Client: The target is the phosphocarrier protein HPr from Turicimonas muris: MKTIKVTVLNKLGLHARPATKLTQKANEFLSSLKITNGRREVNGKSIMGVMLMAASRGTELTLIGDGTDEDEMLSELKQMFEDKFGEAQ

The starting design is an 89-residue minibinder: SNKKTIKELKKLIKFAKKAVKKGEKVKFSEIENDFKIISKLIKGHPFAYKLLKDLKKVILNEFGGEPKPSQTKIMISLLDYLVEIFENQ

Computed backbone of the complex, before any changes:
């Protein structure tokens, strides 16, 4: 089990498009993924779960990966947050 | 047709945006017929159909059938993504 912290950098936050990209990437890996903002923990492989966090820009999230490929999964997910999920803002 | 699907989605989005601007809850009874119409139109697109069904479940089970403005914004975000899916066909 490994945890990392990420920050939502894109202007619109974890709306449907980044939530879909996040969950599609996470589902490429065998490891489980949970995401928490400190008040709510969601299944990081569920689009609606991710959207229900309503994480806006500037929100710090903890990603919790657990499995044989957790390091690779968390590394790629961290990159997606840093790249603003491909959004220009 | 994608044109009809986009039109129905945008009609629902416009209604929901008006409710958010007024600070009003949206009762599911006010949008239920729109959900039925859109469901029939997108039934042949498994990904979009599942998203809409999951949204309905969240509205009824998590939002108590009466999303407040902050929750209605989550609904609008998903509906906007559905428009994008069908615009890119």
């Amino acid at each position: 089990m490994k945890t990392i912290k990420v920050t939502v950098l894109n202007k619109l936050g974890l709306h449907a498009r980044p939530a879909t990209k996040l969950t599609q990437k996470a589902n490429e890996f065998l490891s489980s993924l949970k995401i928490t903002n400190g008040r709510r923990e969601v299944n990081g492989k569920s689009i609606m779960g991710v959207m229900l966090m309503a994480a806006s820009r500037g929100t710090e999230l903890t990603l919790i990966g657990d499995g044989t490929d957790e390091d690779e999964m968390l590394s790629e997910l961290k990159q997606m947050f840093e790249d603003k999920f491909g959004e220009a803002q | 047709s994608n044109k009809k699907t986009i039109k129905e989605l945008k009609k629902l989005i416009k209604f929901a945006k008006k409710a958010v601007k007024k600070g009003e809850k949206v009762k599911f009874s006010e949008i239920e017929n729109d959900f039925k119409i859109i469901s029939k139109l997108i039934k042949g697109h498994p990904f979009a159909y599942k998203l809409l069904k999951d949204l309905k479940k969240v509205i009824l089970n998590e939002f108590g059938g009466e999303p407040k403005p902050s929750q209605t914004k989550i609904m609008i975000s998903l509906l906007d993504y559905l428009v994008e899916i069908f615009e890119n066909q």

Where do they meet?

Consultant: All structures and effects on binding here are computed, and none is measured. The target offers a hydrophobic patch of Ile47, Met48, Met51 and Leu52, beside a helix carrying Ala16, Arg17 and Thr20. The binder's third helix covers the patch with Phe47, Leu51, Val58 and Phe63, while its fourth contributes Ser77, Leu78, Tyr81 and Glu84. We compare each design with the template, meaning the best so far.

Client: The binder's Tyr81 rests on the target's Ala16 and Thr20. Tell me plainly whether Tyr81Lys is predicted to help or harm binding.

Consultant: It harms, and no reliable pose emerges. Lysine probably covers that surface poorly and brings positive charge near the target's Arg17.

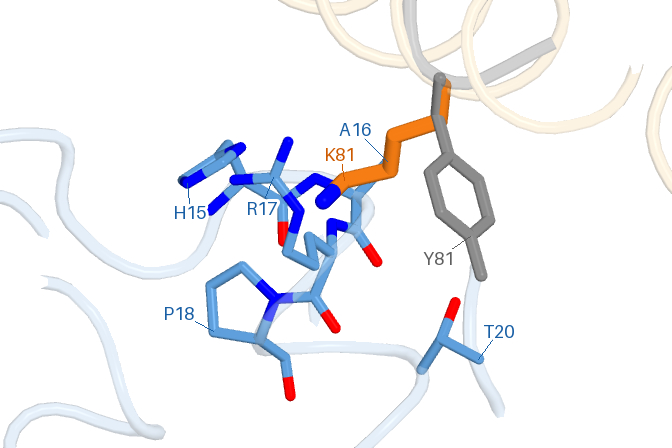
Tyr81Lys overlaid on the template's pose near target Ala16, Arg17 and Thr20, with the old side chain gray, the new one orange and the target's residues blue. Only one of the repeated predictions is pictured each time, with dashes for its possible hydrogen bonds; only those that persist from model to model count as bonds in the text.

Client: Is Tyr81Lys with Leu51Val and Phe63Tyr likely to be harmful? Leu51 contacts the target's Ile47, and Phe63 its Leu52.

Consultant: Yes, likely very harmful, again without a dependable pose. A shorter side chain and an added hydroxyl may both weaken hydrophobic packing, but their effects can't be separated.

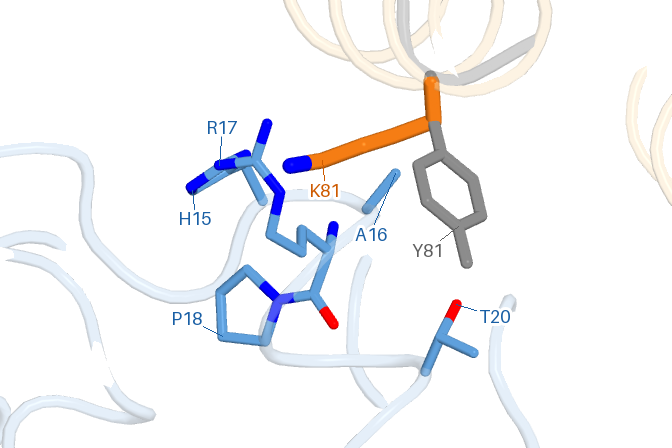
Tyr81Lys from this design, overlaid on the template's pose near target Ala16, Arg17 and Thr20.

Client: The binder's Asp54 grazes the target's Met48, Glu62 grazes Arg40, and Leu78 lies against Met48 and Met51. Up, down or flat: predicted binding after Asp54Leu, Glu62Gln and Leu78Met?

Consultant: Down. The binder's placement is too uncertain to describe contacts or blame one mutation.

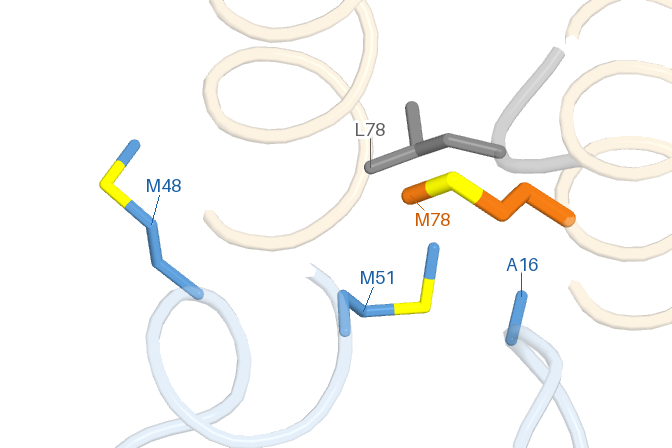
Leu78Met with target Ala16, Met48 and Met51.

Client: Does Glu62Lys alone, reversing the charge that brushes the target's Arg40, help or harm predicted binding?

Consultant: It helps, and becomes the template. Lys62 finds no lasting partner, but the binder's Ile74 now meets the target's Leu52. Removing the acid may let the helices settle differently; the contacts don't establish why.

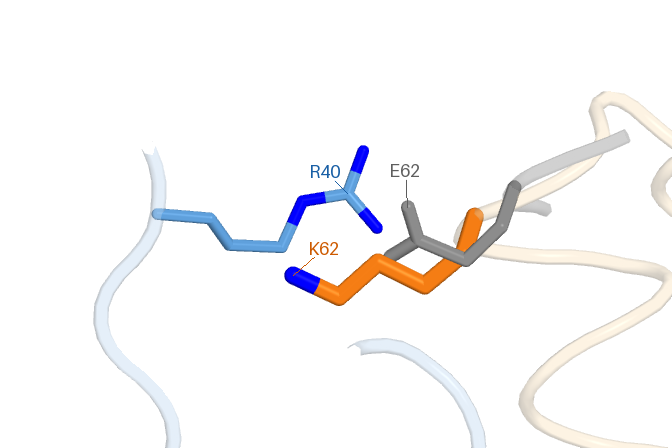
Glu62Lys beside target Arg40.

Client: Now the binder's Phe47 lies on the target's Thr20 and Ile47, Leu55 skims Met48, and Phe63 covers Leu52. Are Phe47Gln, Leu55Glu and Phe63Val together likely to hurt binding?

Consultant: Yes, likely by a large margin, with no trustworthy pose. Losing two aromatic rings and adding charge beside the patch presumably strips away too much hydrophobic cover.

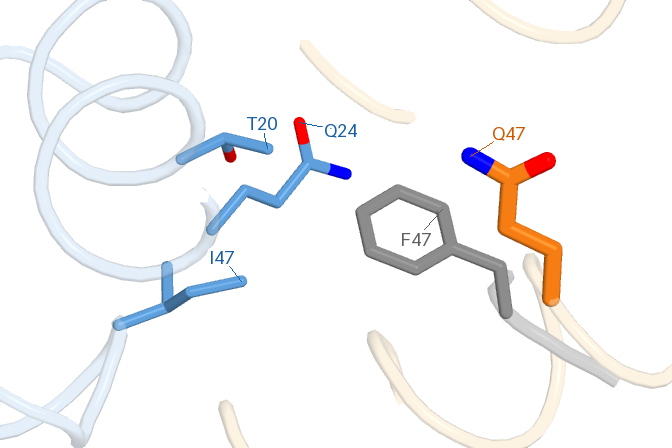
Phe47Gln overlaid on the template's pose near target Thr20, Gln24 and Ile47.

Client: The binder's Ser77 hydrogen-bonds to the backbone of the target's Ala16. Is binding expected to go up, down or stay flat with Ser77Asp?

Consultant: Up sharply, so it joins the template. Asp77 keeps that bond and adds contact with the target's His15 and Met51. Ala16 lies near the start of a helix, where exposed backbone NH groups plausibly favor a carboxylate.

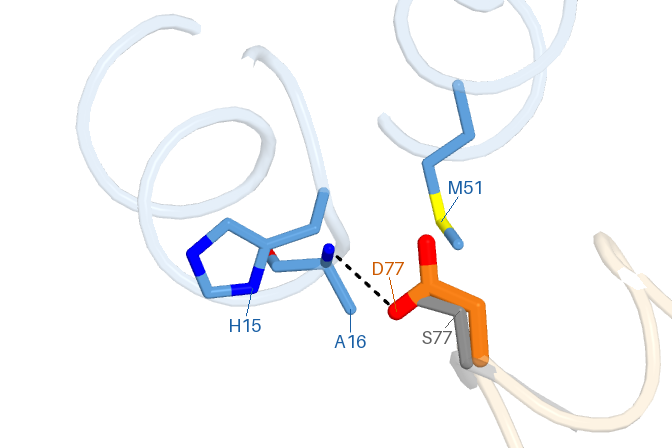
Ser77Asp with target His15, Ala16 and Met51.

Client: The binder's Lys62 has no regular contact. Plainly, does reverting it with Lys62Glu help or harm in the model?

Consultant: It harms, so lysine stays. Glu62 does form a salt bridge with the target's Arg40, but an exposed ion pair may barely repay the cost of shedding water. The contacts don't explain the loss.

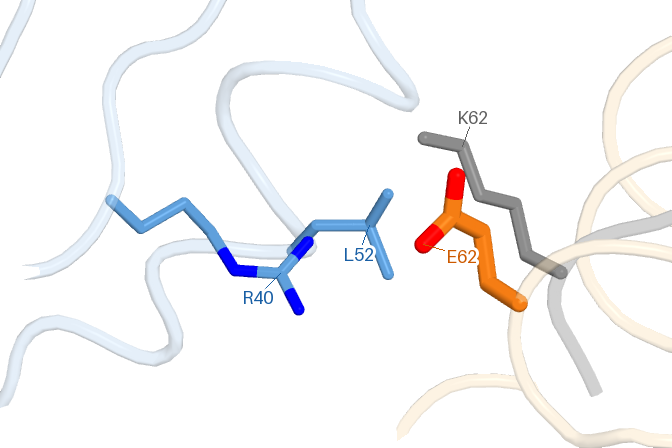
Lys62Glu with target Arg40 and Leu52.

Client: The binder's Leu51 presses on the target's Ile47. Is Leu51Gln likely to be harmful?

Consultant: Yes, likely harmful. Gln51 only brushes Ile47, so in this setting it seems to give up hydrophobic contact without gaining a polar partner.

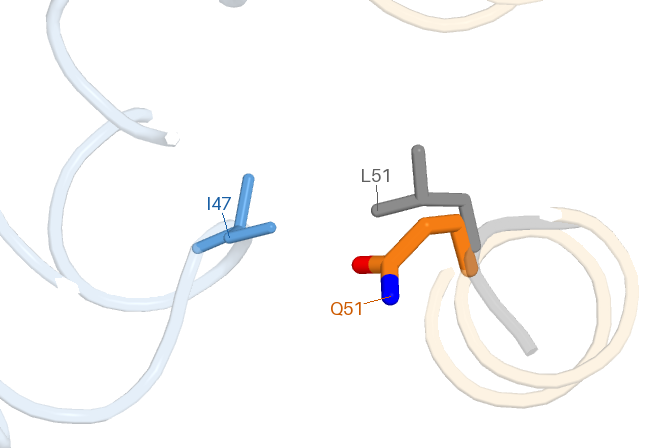
Leu51Gln beside target Ile47.

Client: Up, down or flat: predicted binding after Leu78Met alone, where leucine touches the target's Met48 and Met51?

Consultant: Flat, and the template keeps leucine. Met78 holds on to Met51 but loses Met48. Either hydrophobic side chain appears adequate here.

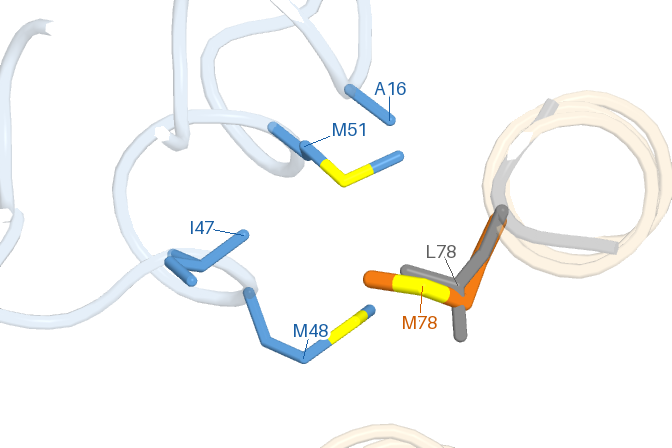
Leu78Met with target Ala16, Ile47, Met48 and Met51.

Client: The binder's Glu84 forms a salt bridge with the target's Arg17. Should we expect Glu84Ile to help or harm?

Consultant: Expect harm. Ile84 makes no persistent contact, and cannot pair with arginine. This salt bridge, unlike the one to Arg40, seems worth keeping.

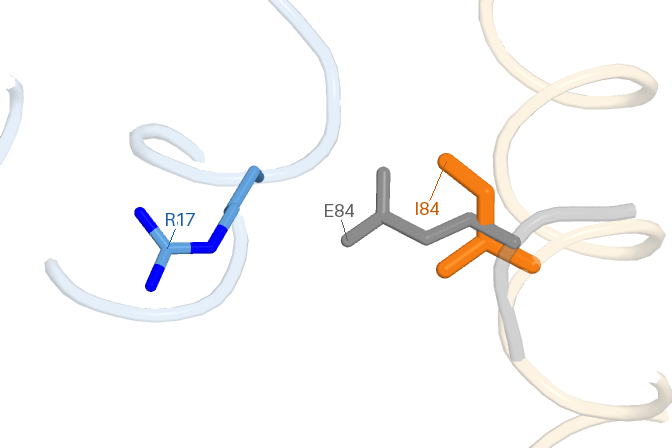
Glu84Ile beside target Arg17.

Client: Is combining Leu51Gln, Leu78Met and Tyr81Met likely to harm binding? The old residues contact the target's Ile47, its Met48 and Met51, and its Ala16 and Thr20, respectively.

Consultant: No, it is likely beneficial, and all three enter the template. Gln51 packs against Ile47 and hydrogen-bonds to the backbone of the target's Lys45 and Ile47. Met78 lies on Ile47 and Met48, and Met81 spans Ala16, Arg17 and Thr20. The binder's Phe47 gains the target's Thr23, Gln24 and Asn27, while Asp77 loses its contacts.

The binder apparently shifts, which could give glutamine partners it lacked before. Tyr81Met has no separate design, so the credit belongs to the combination.

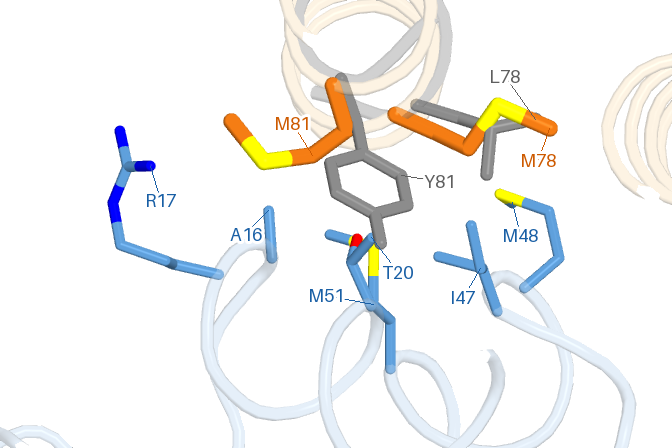
Tyr81Met and Leu78Met near target Ala16, Arg17, Thr20, Ile47, Met48 and Met51, with the old binder overlaid on the new pose.

Client: Take Phe47Leu, Phe63Glu and Glu84Lys. Phe47 covers the target's Thr23, Gln24, Asn27 and Ile47, Phe63 covers Met48 and Leu52, and Glu84 pairs with Arg17. Which way does predicted binding go?

Consultant: Far down, with no credible pose. A smaller side chain, an acid on the hydrophobic patch and a lysine facing arginine could each contribute.

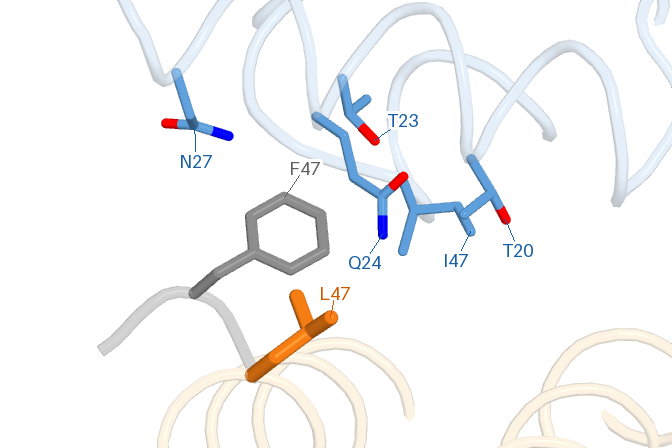
Phe47Leu with target Thr20, Thr23, Gln24, Asn27 and Ile47.

Client: The binder's Met81 stretches over the target's Ala16, Arg17 and Thr20. Does Met81Phe help or harm the prediction?

Consultant: It harms. Phe81 keeps Ala16 and Thr20 but loses Arg17. The binder's Asp77 regains its earlier contacts, while Phe47 leaves Thr23, Gln24 and Asn27. A rigid ring, like the original tyrosine, may favor the earlier seating.

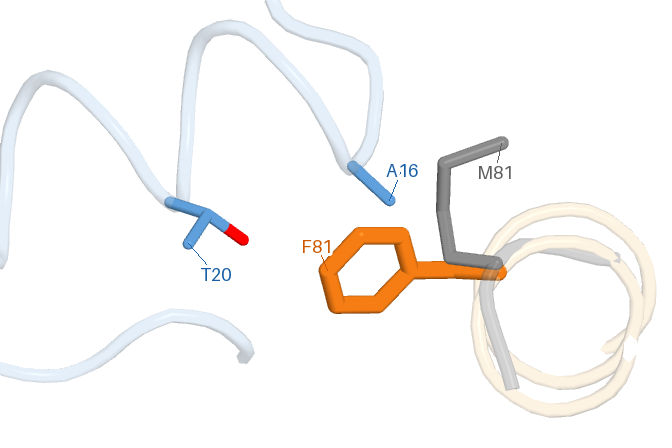
Met81Phe near target Ala16 and Thr20, with the old binder overlaid on the new pose.

Client: The binder's Asp54 now hydrogen-bonds to the target's Ser46. Is Asp54Tyr likely to be harmful?

Consultant: No, likely neutral, and aspartate stays. Tyr54 leans on Ser46, and the binder's Ile74 gains the target's Met51. The extra packing may offset the lost hydrogen bond.

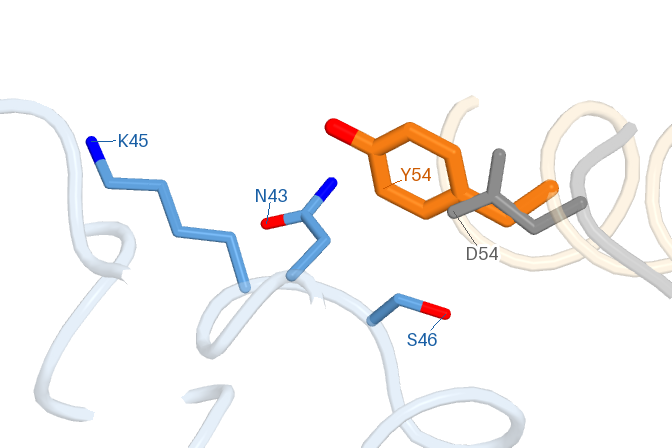
Asp54Tyr with target Asn43, Lys45 and Ser46.

Client: The binder's Lys62 now sits near the like-charged Arg40 of the target. Up, down or flat: modelled binding after Lys62Thr?

Consultant: Flat, so lysine remains. Thr62 makes only glancing contact with the target's Leu52. The earlier gain may therefore owe more to removing glutamate than to adding positive charge.

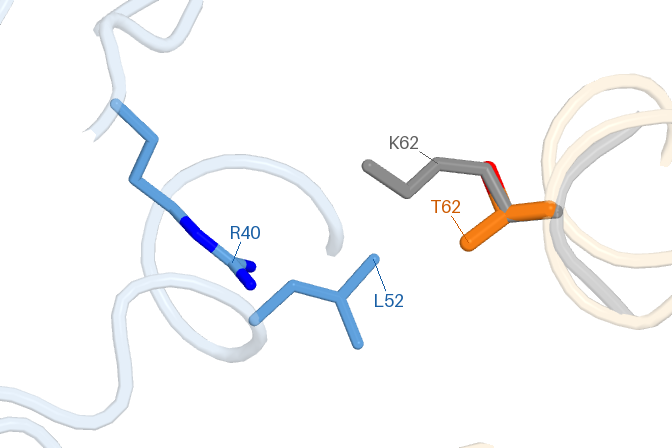
Lys62Thr with target Arg40 and Leu52.

Client: The binder's Gln51 rests on the target's Ile47 and bonds to the backbone there and at Lys45. Tell me plainly whether Gln51Glu is predicted to help or harm.

Consultant: It harms greatly. Glu51 still touches Ile47, but both hydrogen bonds vanish. The binder's Phe47 loses Thr23, Gln24 and Asn27, while Asp77 returns to Ala16 and Met51. Glutamate lacks glutamine's amide NH2, so it cannot donate to a backbone carbonyl, and partly burying its charge is probably costly.

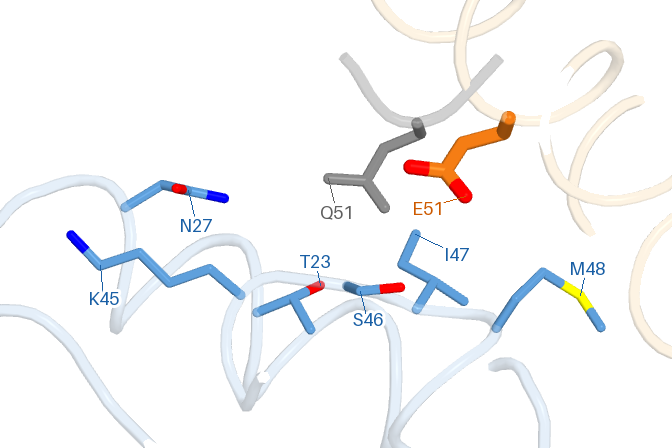
Gln51Glu with target Lys45, Ser46, Ile47 and Met48.

Client: Which design is best overall?

Consultant: The one carrying Leu51Gln, Glu62Lys, Ser77Asp, Leu78Met and Tyr81Met. It has a confidently modelled interface and is predicted to bind far better than the start. Its sequence is: SNKKTIKELKKLIKFAKKAVKKGEKVKFSEIENDFKIISKLIKGHPFAYKQLKDLKKVILNKFGGEPKPSQTKIMIDMLDMLVEIFENQ

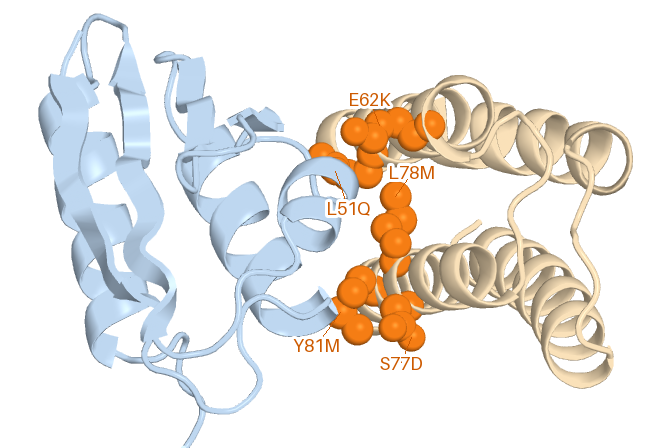
The whole final complex, with the target pale blue, the binder pale orange and the side chains that differ from the start as orange spheres.

Client: So what does this target want from a binder?

Consultant: The predictions favor hydrophobic cover over the target's Ile47, Met48 and Leu52, supplied by the binder's Phe47, Leu55, Val58, Phe63, Ile74 and Met78. Every design replacing either phenylalanine fares much worse, though always alongside other mutations.

They favor flexible methionine at binder position 81, across the target's Ala16, Arg17 and Thr20, and glutamate at 84 to pair with Arg17. Glutamine at 51 supplies backbone hydrogen bonds, but only in the design family with both new methionines. Aspartate at 77 brings a large predicted gain in the earlier seating, though its contacts are absent from the final one. Position 54 tolerates aspartate or tyrosine, and 62 lysine or threonine.

They argue against glutamate at 51 or 62, lysine or phenylalanine at 81, and isoleucine at 84. They also favor judging side chains together, since a mutation that costs predicted binding alone can belong to a better combination.